Side-chain edits to an antibody Fv against a HEPN domain protein

The target was a HEPN domain-containing protein from Bacillota, possibly a single domain of it, and the binder was an antibody Fv.

Target sequence: MYDTSANRSYYAIFHAARAVLALDGLDFKKHSGVISNFQMRYIKTGIFDKQLSNIIKSAFSLRTESDYEDFYVIAKADVETQVKEADIFYHAISEYIHEKNKKEIRTTTLGAYNS

Starting Fv: VH: DVQLQESGPSLVKPSQTLSLTCSVTGDTSRIITVSWIRKFPGNRLEYMGFVNIIGNQYYNPSLKSRISITRDTSKNQYYLDLNSVTTEDTATYYCANLNDDYWGQGTLVTVSA VL: DIVLTQSPATLSVTPGNSVSLSCRASQSVEDWFHWYQQKSHESPRLLIKYGDQLHSGIPSRFSGSGSGTDFTLSINSVETEDFGMYFCQQLDSYERTFGGGTKLEIK

Backbone model:
């Protein structure tokens, strides 16, 4: 039995990362591909603070441990921390998308995504 | 498809400011960061720094007091300014988007009295 | 500072033979590591990303291996168009340090 809260938090973080990659026309089948390309494209270029890289890596690690072990092994504090971090991650992504749409960085690809 | 192209002077005198422009054309939506890289005579590459579409910048510490990388979003242009040049700044200068491996053709700048 | 040391500085090879180029980082860069080719009068071209992933459009005779501090670029059956400069780059830090290069030349 999975911890539903940890699983939901991971998928929220993961889908936010996929959403910003989709603005650039990119889609990856594997979760690890999403994570590494998010880091290279947005973290290593200074678009997002390294905190977001730590958040997505931690969420993936916690999900992997949850899938492998009994749910009572996962500390309540770790799950509560991940939920807070998912909110941080989501807001950073949303702010970036808003800023990209507002500035003259809008293109045919972004227009197609939003249309 | 995206094209980057460097432009600016090919000869600069010592102590002056080297100023280059990177013009980006084509599907510019994918260009969220522009980097400057230079190649010295002897084939050594140096990463100079970047500016991204939200205005964050990074400058190589060896150049930090002399370098400025800026952009004009309305023109899809990115600028490199390198102050107080010496003959050691003679190099081929590239602008690039490293995420998608787009490079300008490079421009040779010679610093000579 | 992360220093990348490429070896050898020059590698002479007869077309058809295979070669390996080495790059060592002064500290771990995990897999934040790329290989580039630069031919005379051309801009650099990405060959291998993340240590071992072949970039789109690059011939399969190129391969990369390694992680952390020791990285290898291998070219199986060198072709005449492969001669030129090869550079490694770390992307673990914003410094995005390049190695000194290996010149691949005809024997």

The site centred on the helical residues Gln39 to Tyr42 and the loop from Lys44 to Ile47, with Tyr96 and Lys100 nearby. Binder residues carry the prefix H: (heavy chain) or L: (light chain), and unprefixed residues are the target's. Numbering is sequential along each chain and follows no antibody scheme. All structures and effects on binding described here were computed, not measured. Each step edited the current lead, the best design so far, and was compared with it.

Step 1. H:I32D replaced a CDR-H1 isoleucine that lay against Tyr42. Computed binding went down sharply, and the variant could not be placed reliably. Aspartate probably gave up hydrophobic contact with the ring while bringing a negative charge near Asp24.

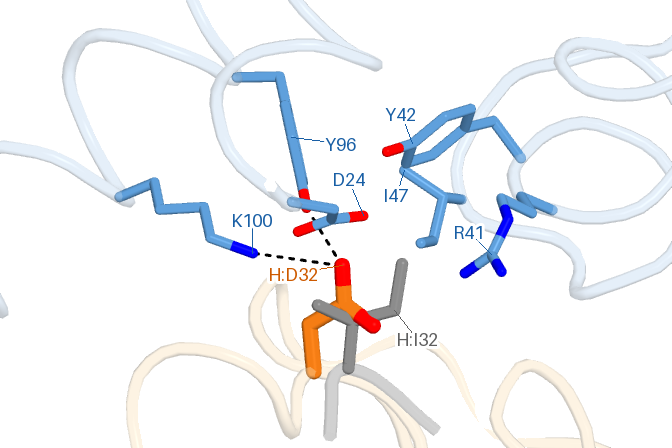
H:I32D near Asp24, Tyr42 and Ile47, with the old side chain gray, the new one orange and target residues blue. Each close-up shows one of several predicted models, with close polar atoms joined by dashes; the text goes by what most predictions agree on, which may be fewer bonds.

Step 2. L:R96T changed a CDR-L3 arginine that hydrogen-bonded to the Lys44 backbone. Predicted affinity fell steeply, with no dependable model of the complex. Threonine was likely too short to reach that backbone.

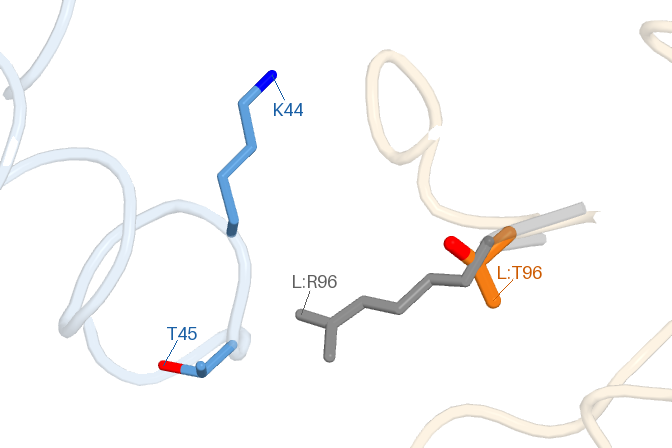
L:R96T, overlaid on the earlier pose, with Lys44 and Thr45.

Step 3. H:S29E altered a CDR-H1 serine that only grazed Asp24 and Lys100. Computed binding went down, and the binding mode became uncertain. Such faint contacts explained little, though the larger side chain may have disturbed the loop.

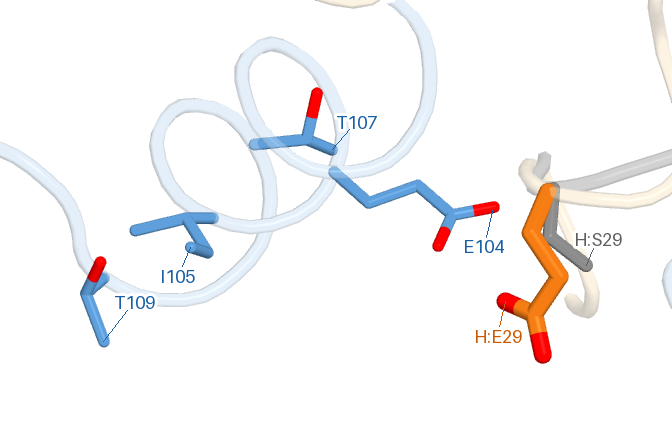
H:S29E with Glu104, Ile105, Thr107 and Thr109.

Step 4. H:N52I/I53H and L:L91V came together. In CDR-H2, H:Asn52 had hydrogen-bonded to the Thr45 and Gly46 backbone and touched Ile47, while H:Ile53 met Tyr96 and Lys100. L:Leu91, in CDR-L3, rested on Met40. A large fall in predicted affinity followed, without a trustworthy structure. Isoleucine cannot make asparagine's side-chain hydrogen bonds, a plausible cause, but no edit was isolated.

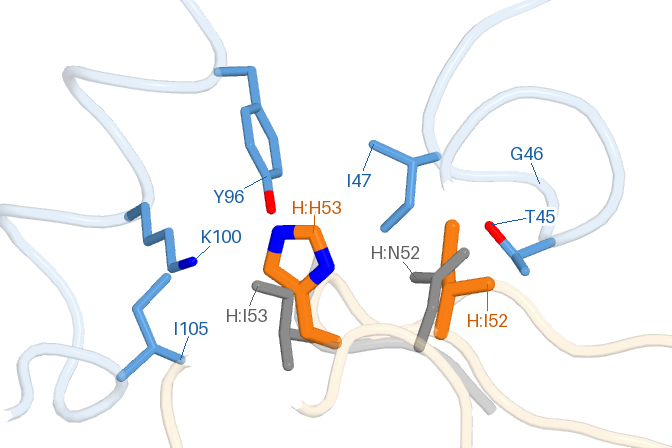
H:N52I/I53H, overlaid on the earlier pose, with Thr45, Gly46, Ile47 and Tyr96.

Step 5. H:D27P/I32R/N99D changed H:Asp27, a CDR-H1 residue without steady target contact, H:Ile32 on Tyr42, and H:Asn99, which lay against Arg41 from CDR-H3. Predicted affinity rose, and the variant became the current lead. H:Arg32 formed a salt bridge with Asp24, hydrogen-bonded to Tyr42 and Tyr96 and touched Ile47, although it approached the like-charged Lys100. H:Asp99 stayed against Arg41, and H:Pro27 made no steady contact. Elsewhere, H:Ile53 gained Ile47 and H:Asn56 lost its hydrogen bond to Gly46. Arginine's reach and an acid beside Arg41 both made chemical sense, but the credit could not be divided.

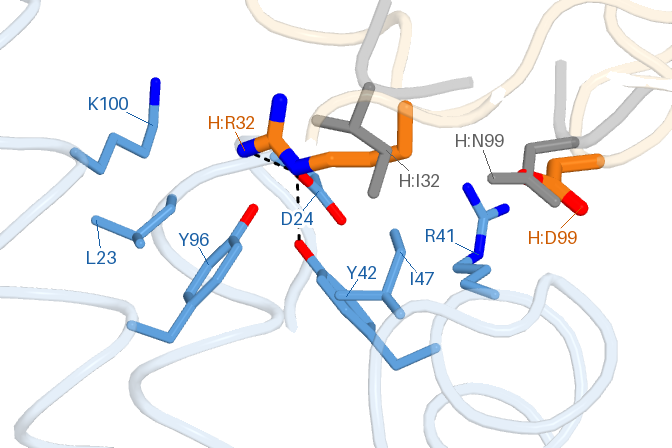
H:I32R/N99D with Asp24, Arg41, Tyr42, Ile47 and Tyr96.

Step 6. H:R32K/F50D/N56L replaced that arginine, the CDR-H2 phenylalanine against Thr45, and an asparagine that brushed Gly46. Computed binding went far down, leaving the Fv's position unresolved. Lysine offers fewer hydrogen bonds than arginine, and aspartate lacks a ring for packing, so either may have contributed.

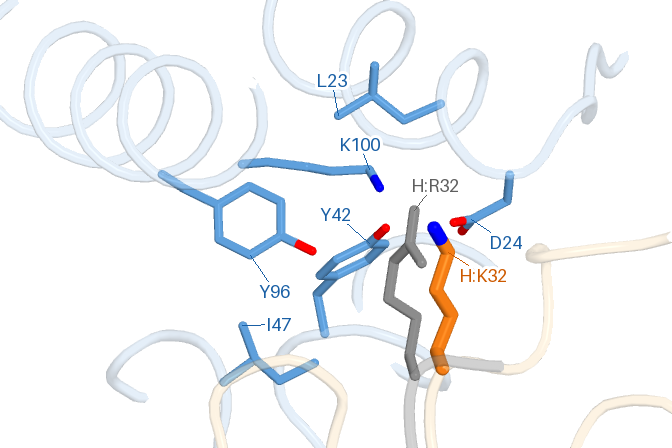
H:R32K, overlaid on the earlier pose, with Asp24, Tyr42 and Tyr96.

Step 7. H:D99Y and L:Y50D/R96F changed the aspartate against Arg41, a CDR-L2 tyrosine on Met40, and the arginine bonded to the Lys44 backbone. Predicted affinity fell heavily. H:Tyr99 hydrogen-bonded to Asn37 and met Met40 and Arg41, L:Phe96 only leaned on Lys44, and L:Asp50 scarcely reached Ser36. L:Leu91 and L:Tyr94 gained hydrogen bonds to Lys44 and Ile43, respectively, though L:Tyr94 left Gly46. The gains apparently could not offset the combined loss of an acid, a packing ring and the arginine's bond.

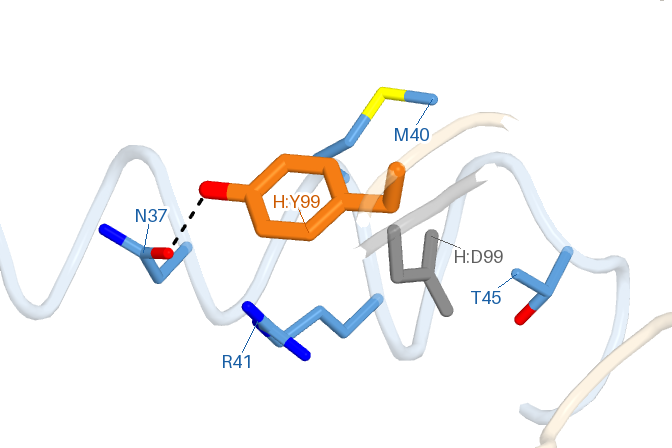
H:D99Y with Asn37, Met40 and Arg41.

Step 8. H:R30L/F50K and L:L91N replaced a CDR-H1 arginine at the fringe of Asp24, the phenylalanine on Thr45 and the leucine on Met40. Computed binding went down by a wide margin, and no credible complex emerged. Two hydrophobic contact residues had turned polar at once, which may explain the loss.

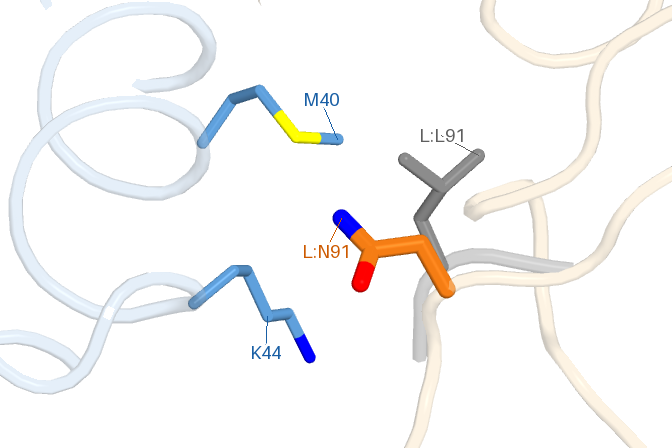
L:L91N, overlaid on the earlier pose, with Met40 and Lys44.

Step 9. L:W32Y/Y94D/R96K changed three neighbours of Lys44. L:Trp32, in CDR-L1, also covered Ser36, Gln39 and Met40; L:Tyr94, in CDR-L3, also touched Gly46; and L:Arg96 made its backbone hydrogen bond. The fall in predicted affinity was large, and the pose was unreliable. Reduced aromatic cover around Lys44 was a possible cause, though this step could not separate the edits.

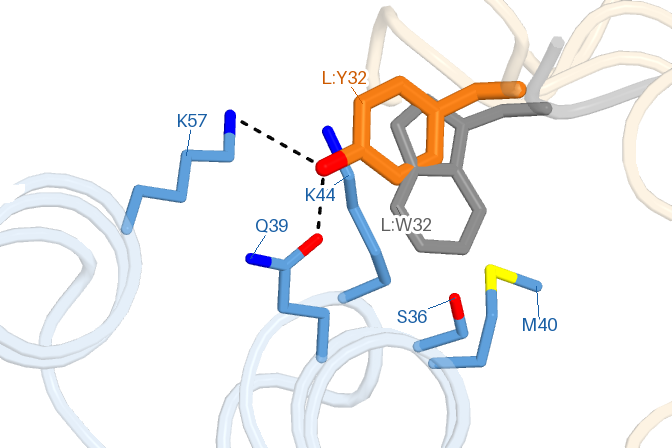
L:W32Y with Ser36, Gln39, Met40 and Lys44.

Step 10. H:S29L replaced the serine that now only skimmed Asp24. Computed binding went down markedly, with no settled placement. The contacts offered no explanation, but since both glutamate and leucine had fared worse, the loop may need a small residue here.

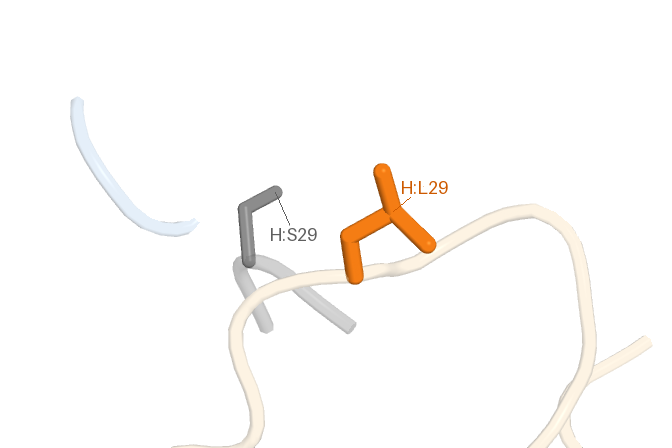
H:S29L, overlaid on the earlier pose, with no target residue close enough to draw.

Step 11. L:Y94H exchanged the tyrosine lying on Lys44 and Gly46. Predicted affinity fell a long way, and the complex could not be modelled with confidence. The smaller, more polar ring probably covered this loop less well.

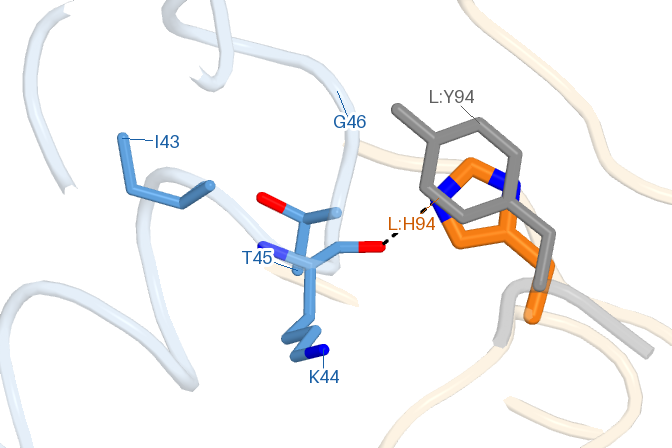
L:Y94H with Ile43, Lys44, Thr45 and Gly46.

Step 12. H:F50I/N52Q/D100N altered the ring on Thr45, the asparagine bonded to the loop backbone, and a CDR-H3 aspartate salt-bridged to Arg41. Computed binding went down steeply, and the arrangement was left in doubt. Although fairly conservative, the edits removed a ring, lengthened a hydrogen-bond partner and neutralised a charge, any of which could have mattered.

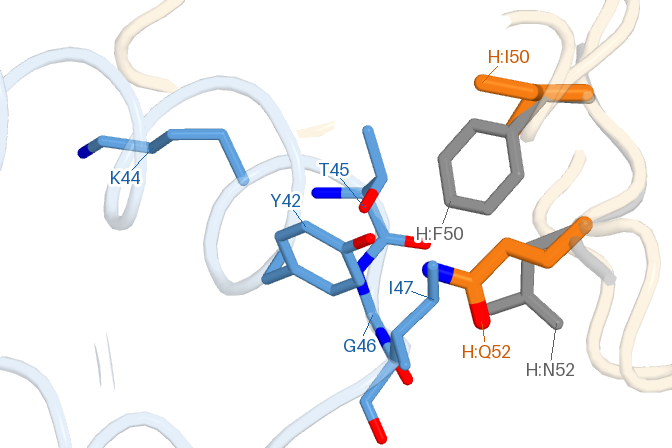
H:F50I/N52Q, overlaid on the earlier pose, with Thr45, Gly46 and Ile47.

Step 13. L:Y94D, alone this time, replaced the tyrosine on Lys44 and Gly46. Predicted affinity fell sharply, with no reliable pose. Together with the histidine result, this suggested that the position needed a broad ring more than a charge complementary to Lys44.

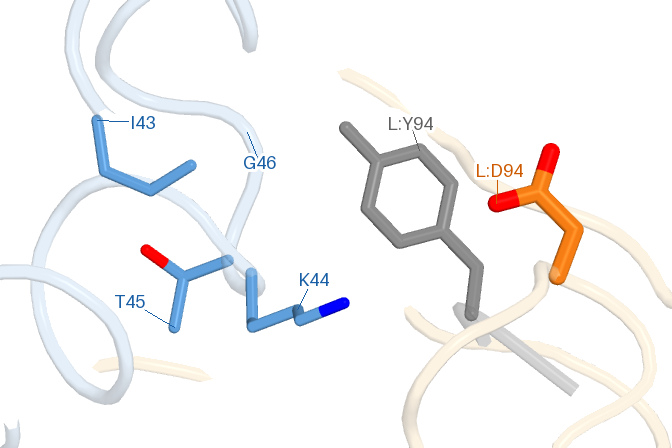
L:Y94D with Ile43, Lys44, Thr45 and Gly46.

Step 14. L:H55E changed a CDR-L2 histidine that had no steady target contact. Computed binding went up, and the edit joined the current lead. L:Glu55 made no steady contact either, so any explanation was indirect, such as longer-range attraction to the basic residues of the site.

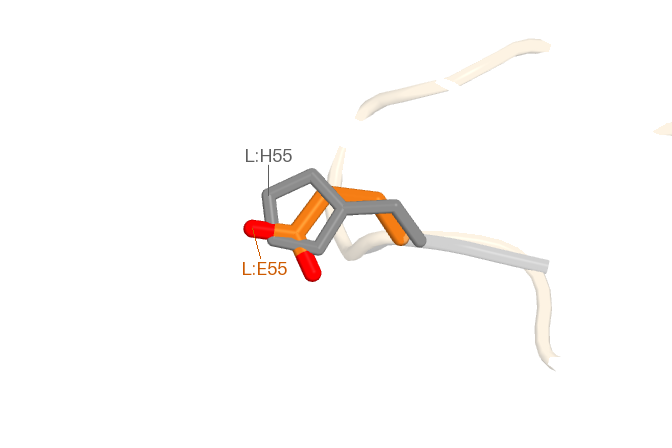
L:H55E, with no target residue close enough to draw.

Step 15. L:W32Y, now by itself, replaced the tryptophan spanning Ser36, Gln39, Met40 and Lys44. Predicted affinity fell. Tyrosine kept only Met40 and Lys44, and H:Arg71 came near the like-charged Lys103. A single ring seemed too small to span this surface.

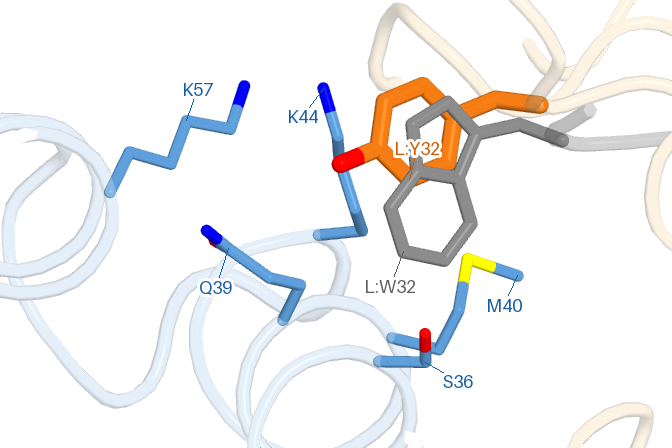
L:W32Y with Ser36, Gln39, Met40 and Lys44.

Step 16. H:T33V changed a CDR-H1 threonine resting on Thr45. Computed binding stayed about level, and the edit was not kept. Valine preserved the contact, while H:Arg30 no longer lay near Arg41. The similar shape apparently sufficed without the hydroxyl.

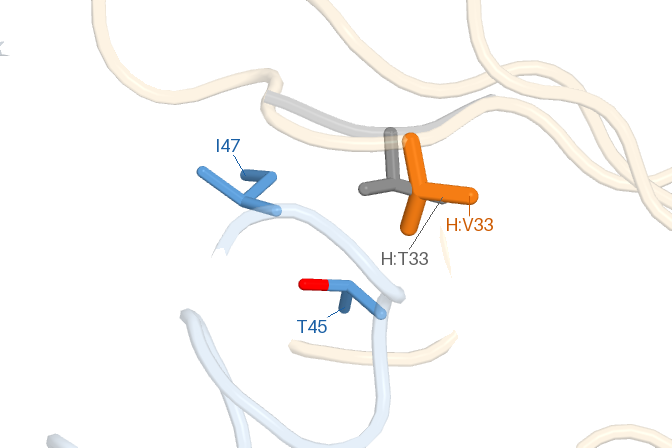
H:T33V with Thr45 and Ile47.

Step 17. H:I54F replaced a CDR-H2 isoleucine that sat against Ile47. Computed binding went down. Phenylalanine retained Ile47 and added Tyr96, so the contacts did not account for the loss; the rigid ring may have fitted less comfortably.

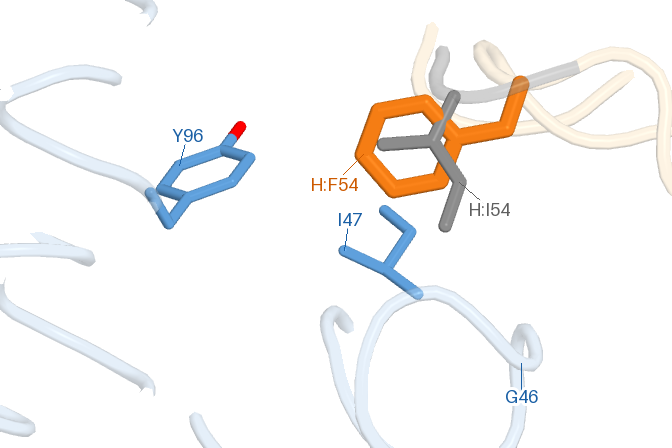
H:I54F with Gly46, Ile47 and Tyr96.

Step 18. H:I31G removed a CDR-H1 side chain without steady target contact. Predicted affinity rose, making this the current lead. The glycine itself only brushed Asp24, but H:Ile53 gained Tyr42, L:Tyr50 met Ser36, and L:Glu30 formed a salt bridge with Lys57. H:Arg30 no longer lay near Arg41, while H:Arg32 lost its Asp24 salt bridge and Tyr42 hydrogen bond. A more flexible loop may have let the whole Fv settle differently.

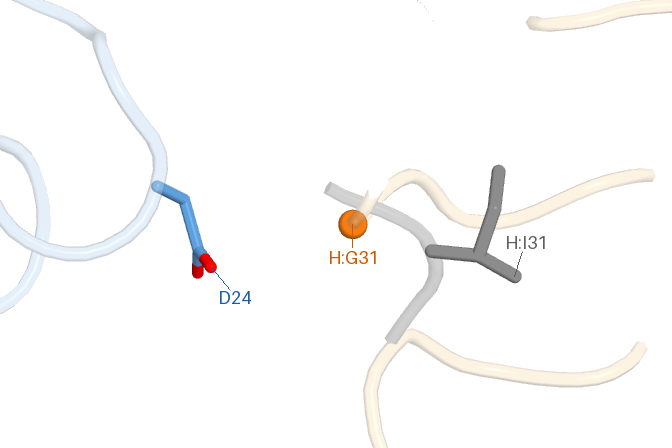
H:I31G with Asp24.

The best design overall was that of step 18, carrying H:D27P/I31G/I32R/N99D and L:H55E. Its predicted affinity was far above that of the starting Fv, and its interface was modelled with moderate confidence.

Final Fv: VH: DVQLQESGPSLVKPSQTLSLTCSVTGPTSRGRTVSWIRKFPGNRLEYMGFVNIIGNQYYNPSLKSRISITRDTSKNQYYLDLNSVTTEDTATYYCANLDDDYWGQGTLVTVSA VL: DIVLTQSPATLSVTPGNSVSLSCRASQSVEDWFHWYQQKSHESPRLLIKYGDQLESGIPSRFSGSGSGTDFTLSINSVETEDFGMYFCQQLDSYERTFGGGTKLEIK

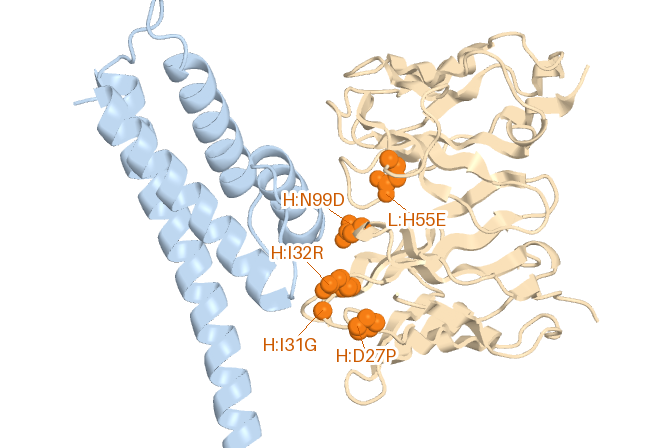
The final complex, with the target pale blue, the binder pale orange and side chains that differ from the start as orange spheres.

The predictions favored a binder that held the Lys44 to Ile47 loop from both chains. L:Asp92 supplied an acid for Lys44, L:Tyr94 a broad ring across the loop, and H:Asn52 a hydrogen bond to the Thr45 backbone. Hydrophobic side chains covered the rest: H:Phe50 on Thr45, H:Ile53 and H:Ile54 on Ile47, and L:Leu91 and the large L:Trp32 on Met40. H:33 accepted either threonine or valine. Acids met the other basic residues, with H:Asp99 and H:Asp100 at Arg41 and L:Glu30 at Lys57. H:Arg32 ended up bonded to the Asp24 backbone and against Leu26, despite lying near Arg41. Several of these preferences rested only on modelled contacts or combined edits.

Away from the main contacts, the predictions favored glycine at H:31, serine at H:29 and glutamate at L:55. They argued against aspartate at H:32, phenylalanine at H:54 and smaller side chains at L:32 or L:94. Every variant that replaced L:Arg96 also fared far worse, although it was not among the final contacts.